A minibinder against a bacterial RNA 2',3'-cyclic phosphodiesterase

The starting design was a 67-residue minibinder, two helices joined by a loop, which lay against the RNA 2',3'-cyclic phosphodiesterase of Gammaproteobacteria mainly through its first helix and that loop. None of the binders described here was made or assayed; all structures and binding effects are predictions.

Target sequence: MPDRSLRLFFALPCPPPLAERIGRWRDDQPLPGRQVATANLHLTLAFLGQVPSARLEALLDMAAAIEAAPFDLCLDRLLRWRNGILLLAPSQPPGALLRLRRALRSGLAELELPVETRPFSAHLTLARDAAPLEDIPPPPTFVWQVDHFSLFCSQNDAAGVRYRTLGRWALCGEDSNERFAP

Starting binder sequence: SESEILRQEVIISKVLIEYAERNPGAPSEVDFDGPLEGKNEAELRAYVERKIREYERAQRRERRRRQ

Modelled complex:
Amino acid sequence: MPDRSLRLFFALPCPPPLAERIGRWRDDQPLPGRQVATANLHLTLAFLGQVPSARLEALLDMAAAIEAAPFDLCLDRLLRWRNGILLLAPSQPPGALLRLRRALRSGLAELELPVETRPFSAHLTLARDAAPLEDIPPPPTFVWQVDHFSLFCSQNDAAGVRYRTLGRWALCGEDSNERFAP
Amino acid sequence: SESEILRQEVIISKVLIEYAERNPGAPSEVDFDGPLEGKNEAELRAYVERKIREYERAQRRERRRRQ
Repeated sequence: MPDRSLRLFFALPCPPPLAERIGRWRDDQPLPGRQVATANLHLTLAFLGQVPSARLEALLDMAAAIEAAPFDLCLDRLLRWRNGILLLAPSQPPGALLRLRRALRSGLAELELPVETRPFSAHLTLARDAAPLEDIPPPPTFVWQVDHFSLFCSQNDAAGVRYRTLGRWALCGEDSNERFAP
Repeated sequence: SESEILRQEVIISKVLIEYAERNPGAPSEVDFDGPLEGKNEAELRAYVERKIREYERAQRRERRRRQ
């Protein structure tokens, strides 16, 4: 009997206090689109799509072996992409974020899973199916102290999309490239 | 090297965001397929902006064919 597939992605879950602040800011102005639930706010590191459940243990083992440093992430730009995604993005993406993303890509490649070849565009999706905005207001700077990443399983039901955490890993490594002193 | 690849990825990420700020509805799905070694920041910016415009022109041609 073939194993069922799981819809998986690696992400940084938005901490609840920050997610609440973002949600309040978002609700205080007329932003278009179908909002992502505040509890679901996150920054995707790698979307895996449908993955056989038999591969889950290997994914968890791979993620547990990643050594990556914690970092601060400043979400300071509000953007809308052509595909209708309304999002927050960092104008100054941290090098440690990009190192974490690359470590995940390398591990996925070793597991012979598909890896995204396009440049990583770090963002937190606020809404989908957003109509174009004539005047995009500047957001506050949202500071996110990132100290872990997670593997999520995405499920849809009558109440909407739900994310179930399958694994969570602390960021406690040392950034080997951060020795750029002025 | 790995340091150089990360530097280029940071610059590319910054340029994509800056482009999207100036150009509402900027694409999220642009493929960069060439070697970028040896490019300074200005050269990387020019490269990225050119690739985005090439993608946008191709998308306009595709839409016209469907009309």

In the first helix, I5, L6 and V10 rested on a target helix carrying L98, R99 and R102, and binder E9 formed a salt bridge with R102. Farther along, S13 and K14 met target P93, I17 and A20 met target L79, and E21 paired with target R77. The backbone of the loop, at G25 and A26, hydrogen-bonded to a target segment containing R80 and R82, while S28, E29 and F32 lay against target W81, R118 and P119, respectively. The second helix placed both E56 and R63 near target R82. Each variant was made from, and compared with, the best design so far, termed the incumbent.

The first variant carried D31E, in the loop, and its predicted affinity was raised relative to the starting design. The aspartate had only grazed target T117 and R118, whereas the glutamate lay against R118, probably because an extra methylene gave it more reach. Elsewhere, binder E2 gained a salt bridge to target R102 and binder L16 met target P119, while binder I17 left target L79. This variant became the incumbent.

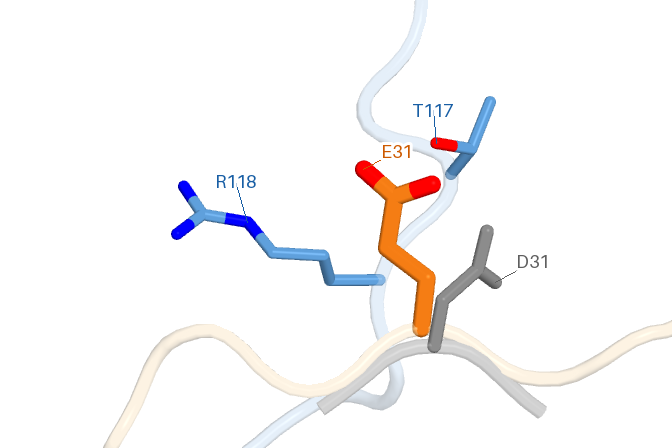
D31E beside target T117 and R118, with the old side chain in gray, the new one in orange and target residues in blue. In every panel, a dashed line is a polar contact in that particular model; the description keeps to bonds found in a majority of the models.

The binder bearing A20L, in the first helix, was predicted to engage the target far less tightly than the incumbent did. Alanine had sat against target L79, and with leucine no reliable binding arrangement emerged. The space there may have been too shallow for a larger, branched side chain.

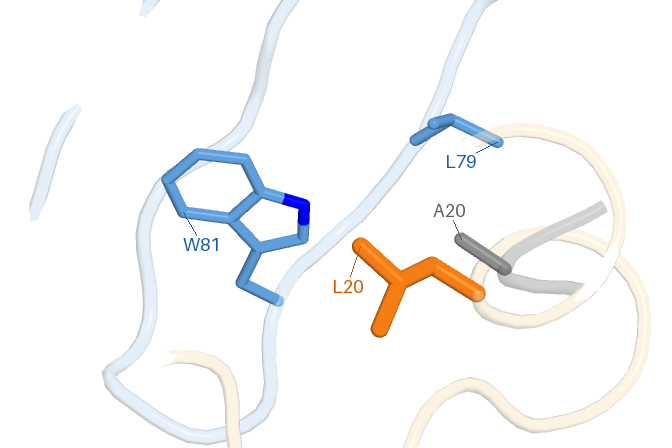
A20L with target L79 and W81.

With K14R in the first helix and S28L in the loop, the modelled interaction was severely undermined. K14 had touched target P93, and S28 had lain against target W81 while hydrogen-bonding to target N83. The variant could not be placed with confidence. Loss of the serine hydroxyl was a plausible cause, but the two replacements were not separated.

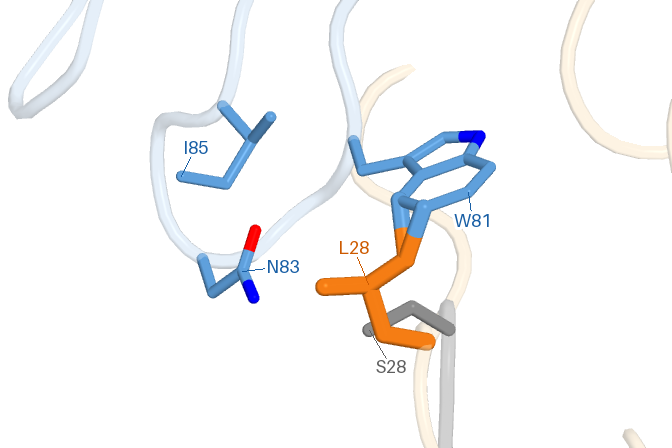
S28L with target W81, N83 and I85.

The next variant carried K14G alone, and its computed affinity was greatly lowered. Lysine had rested on target P93; the glycine variant had no dependable bound model. Glycine offers no side chain for packing and tends to destabilize helices, and either effect could have contributed.

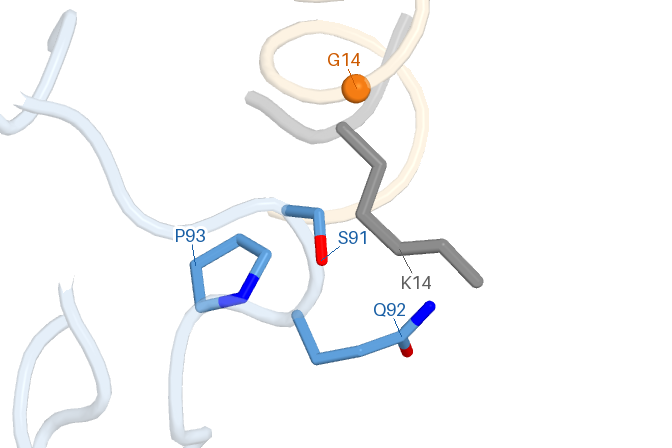
K14G, with the variant laid onto the earlier design's pose, beside target S91, Q92 and P93.

The binder bearing the loop replacement A26Q was expected to hold the target much less tightly than the incumbent. A26 had shared a main-chain hydrogen bond with target R82, and the variant's position on the target was uncertain. Glutamine can make the same backbone bond, so its longer side chain may have hindered the loop's close approach.

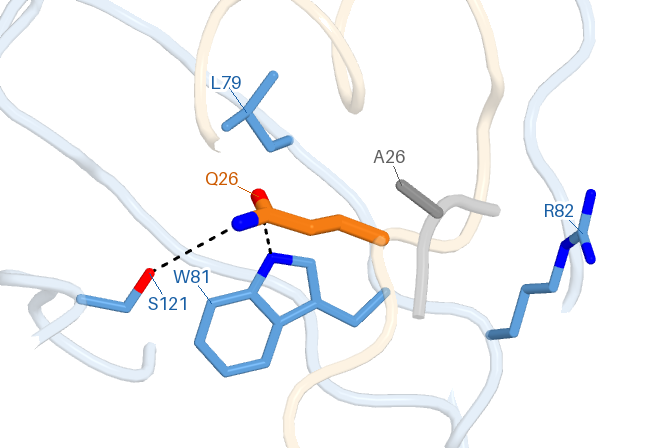
A26Q with target L79, W81, R82 and S121.

Due to A26R, at the same position, the predicted interaction was greatly weakened. No trustworthy complex was obtained in which to look for the backbone bond to target R82. Repulsion between the arginines was possible, but the similar result with neutral glutamine pointed to size as the shared difficulty.

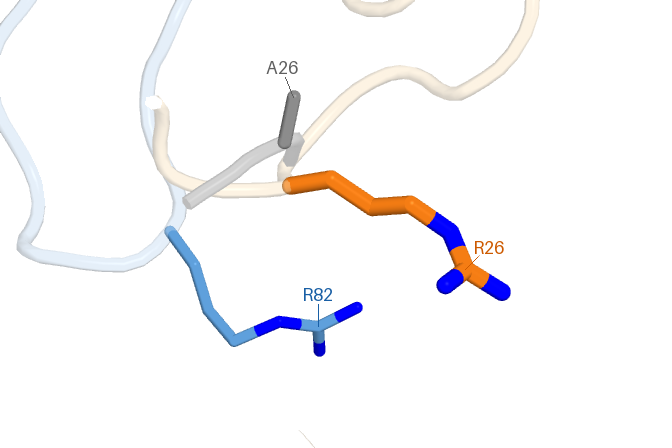
A26R with target R82.

Another loop variant carried S28T, and its predicted affinity fell below the incumbent's. Threonine stayed against target W81 and made a hydrogen bond involving the backbone with target R118, but serine's bond to target N83 was gone. The added methyl group may have turned the hydroxyl away from a more useful partner.

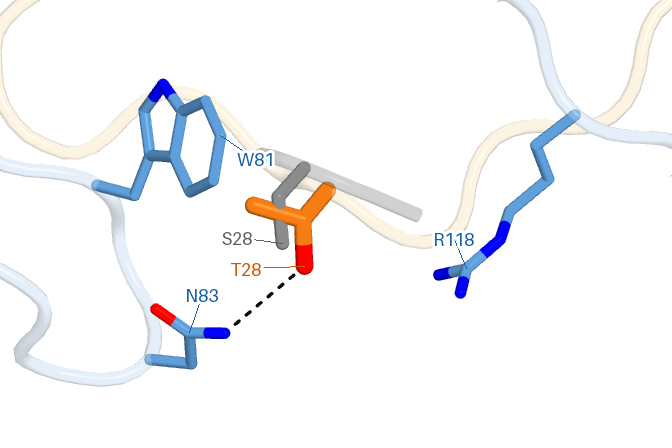
S28T with target W81, N83 and R118.

The binder bearing G25W, also in the loop, was modelled to engage the target about as tightly as the incumbent. Tryptophan kept the backbone hydrogen bond to target R82 and added packing against target R82 and P132, but lost glycine's main-chain bond to target R80. Among other shifts, binder P24 bonded to R80 instead, and the contacts of binder E2 with target R102 and binder L16 with target P119 disappeared. Gains and losses apparently cancelled, and the replacement was not retained.

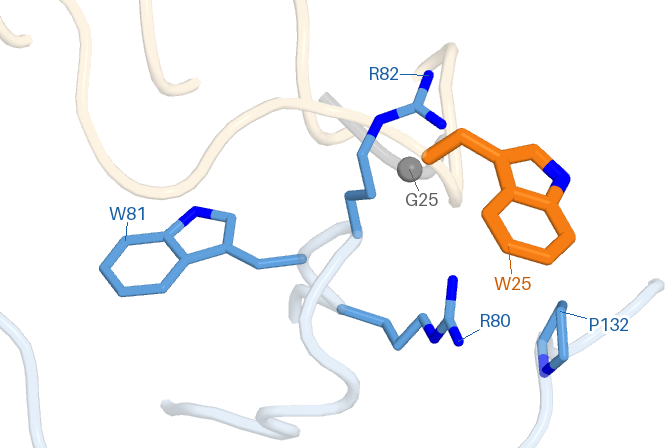
G25W with target R80, W81, R82 and P132.

Due to E56D, in the second helix, the computed interaction was reinforced. Both acids formed a salt bridge with target R82, and the only other change was the loss of the bridge from binder E2 to target R102, so the contacts did not explain the gain. Possibly the shorter side chain gave up less freedom on pairing. E56D joined D31E in the incumbent.

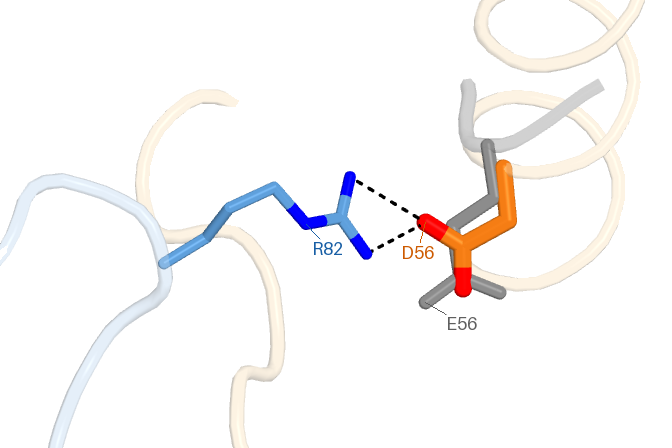
E56D with target R82.

I17S in the first helix was then combined with P27K in the loop, and predicted affinity was sharply lowered. In the incumbent, I17 lay against target R77, A89 and P90, and P27 against target R82; the variant found no convincing placement. Serine removed hydrophobic surface, while lysine presumably loosened the loop and brought positive charge toward an arginine. Either could have been responsible.

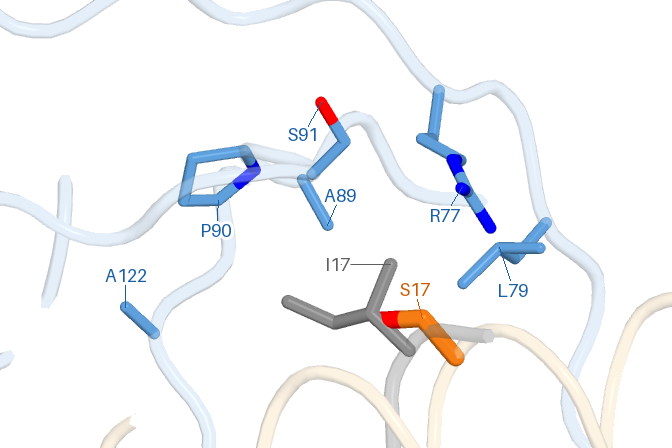
I17S with target R77, L79, A89, P90, S91 and A122.

The binder bearing I17V was predicted to engage the target more tightly than the incumbent did. Of isoleucine's target partners, R77, A89 and P90, valine kept only R77 in this model, and binder E9 took over from L6 in packing against target R102. These contacts gave no clear reason for the gain, although a smaller side chain that remained hydrophobic may have let the helix settle more comfortably. I17V was carried forward.

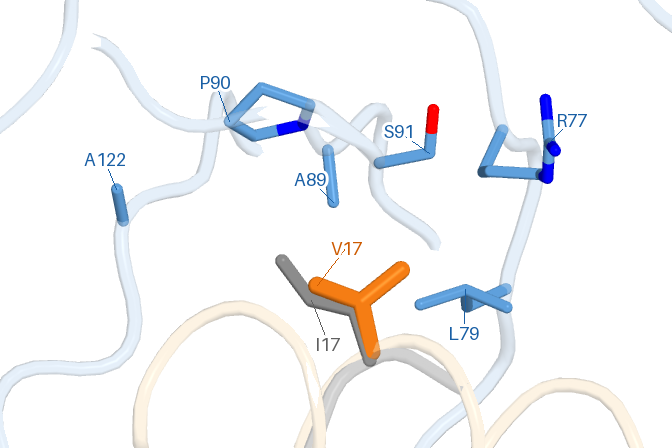
I17V with target R77, L79, A89, P90, S91 and A122.

With E21R in the first helix and Q59N in the second, the modelled interaction was undermined. E21 had formed a salt bridge with target R77 and touched target L79, whereas the new arginine lay against R77 with a like charge. Q59 had only brushed target R82, and asparagine made no lasting contact. The charge reversal was the likelier cause, though it was not examined alone.

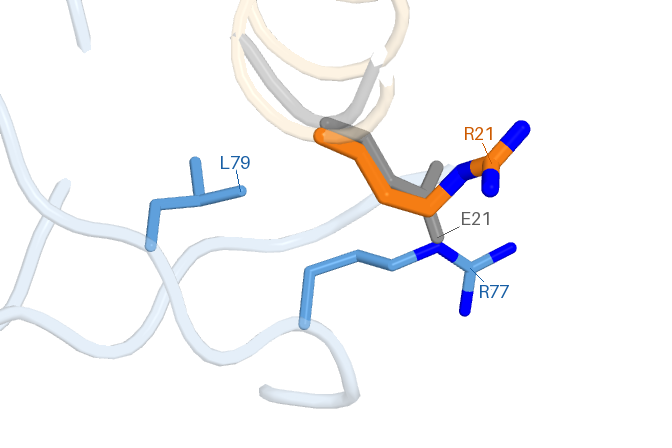
E21R with target R77 and L79.

The next variant paired the reversion V17I with Q59K, and its computed affinity was far below the incumbent's. Isoleucine again reached target A89 and P90 as well as R77, while lysine lost glutamine's marginal contact with target R82. The earlier comparison of isoleucine with valine suggested that the reversion explained part of the decline; added positive charge in the vicinity of R82 may have deepened it.

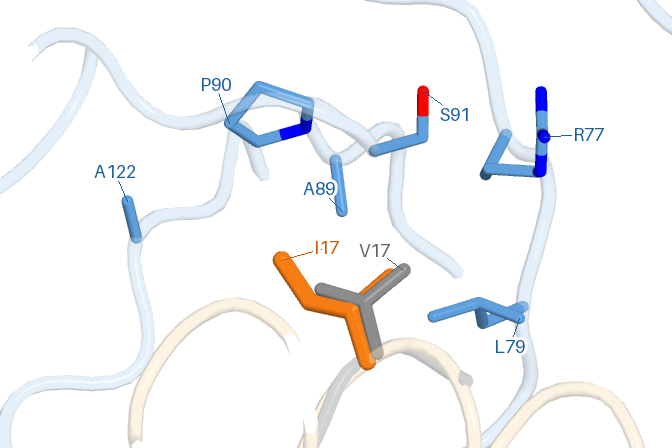
V17I with target R77, L79, A89, P90, S91 and A122.

The binder bearing two loop replacements, A26Y and E31W, was expected to bind far less tightly than the incumbent. Tyrosine kept the main-chain bond to target R82 and added contact with target W81. Tryptophan, like glutamate, lay against target R118, although binder E29 no longer did. Crowding at position 26 would have fitted the earlier results there, but removing an acid beside R118 could also have mattered.

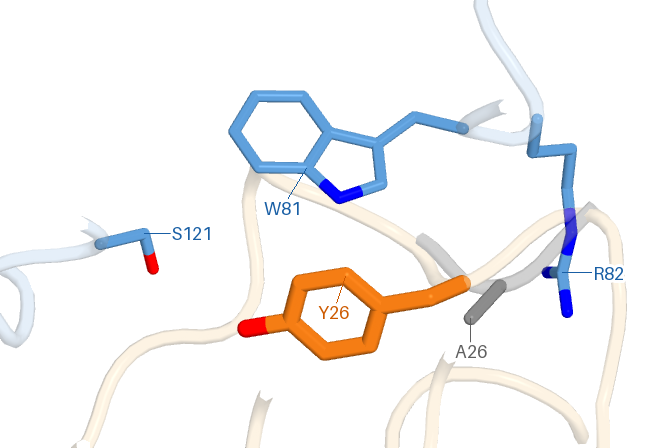
A26Y with target W81, R82 and S121.

Due to A20G, the predicted interaction was severely weakened. Glycine scarcely reached target L79, against which the alanine methyl had rested, and it may also have loosened the first helix. Together with A20L, this suggested a site that needed a side chain but had room only for a small one.

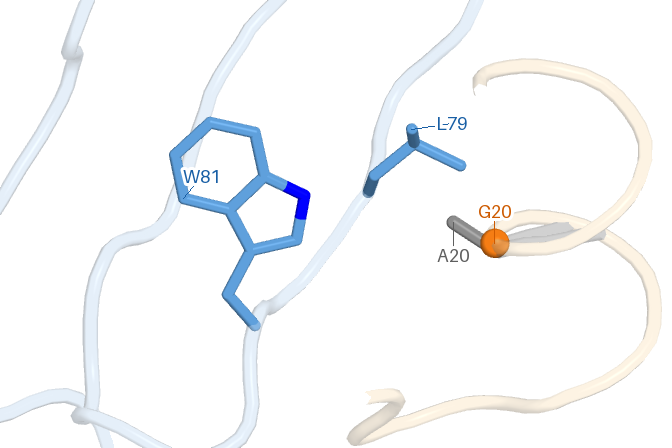
A20G with target L79 and W81.

E9Y in the first helix was paired with G25S in the loop, and modelled affinity was greatly lowered. E9 had touched target L98 and formed a salt bridge with target R102, while G25 had bonded to target R80 and R82. No credible bound structure emerged. Since position 25 had tolerated tryptophan, loss of the acid was the more plausible cause, although serine could not be excluded.

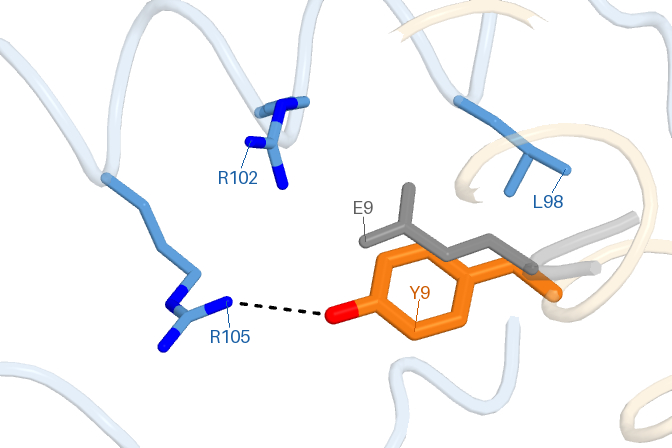
E9Y with target L98, R102 and R105.

The binder bearing S3A and K14T, both in the first helix, was predicted to engage the target more tightly than the incumbent. Position 3 had no persistent target contact before or after, and threonine kept lysine's contact with target P93. Binder R60 and R63 now lay against target R82 and binder P27 no longer did; binder E21 also left target L79, and G25 lost its bond to target R80. Alanine may have steadied the helix, or threonine may have offered compact, uncharged packing, but neither was isolated. Both were kept.

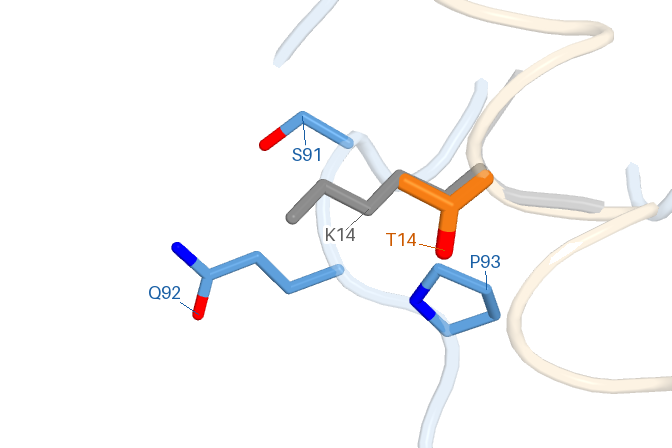
K14T with target S91, Q92 and P93.

This variant, combining S3A, K14T, I17V, D31E and E56D, was the best overall. It was predicted to bind far better than the starting design, with a confidently modelled interface in which V17 touched target A89 and P90 as well as R77.

Final binder sequence: SEAEILRQEVIISTVLVEYAERNPGAPSEVEFDGPLEGKNEAELRAYVERKIREYDRAQRRERRRRQ

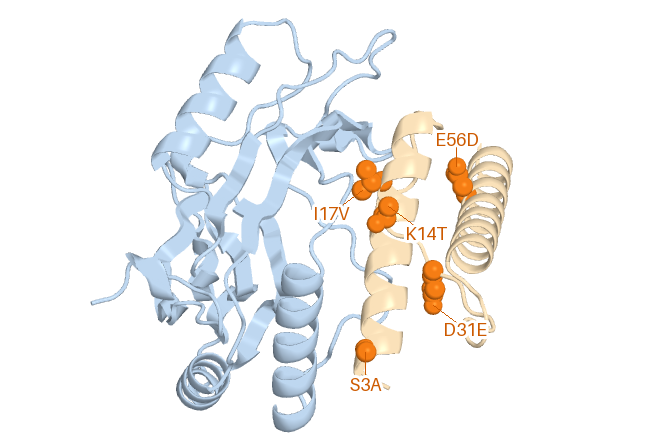
The final complex, with the target in pale blue, the binder in pale orange and side chains that differ from the start as orange spheres.

Overall, the predictions favored acidic binder residues facing the target's arginines: E9 at R102, E21 at R77, E29 and E31 at R118, and D56 at R82. Length mattered as well, with glutamate preferred at position 31 and aspartate at 56. The first helix supplied hydrophobic contact through I5, L6, V10 and I12, which were never varied, and did best with compact side chains farther along: threonine at 14, tested only alongside S3A, valine at 17 and alanine at 20. In the loop, the models favored alanine at 26, where the backbone bonded to target R82, and serine at 28, by target W81 and N83, while position 25 accepted tryptophan without benefit. They argued against glycine at 14 or 20, bulk at 20 or 26 and, on the weaker evidence of paired replacements, removing the acids that faced arginines. Additional contacts alone were a poor guide to predicted affinity.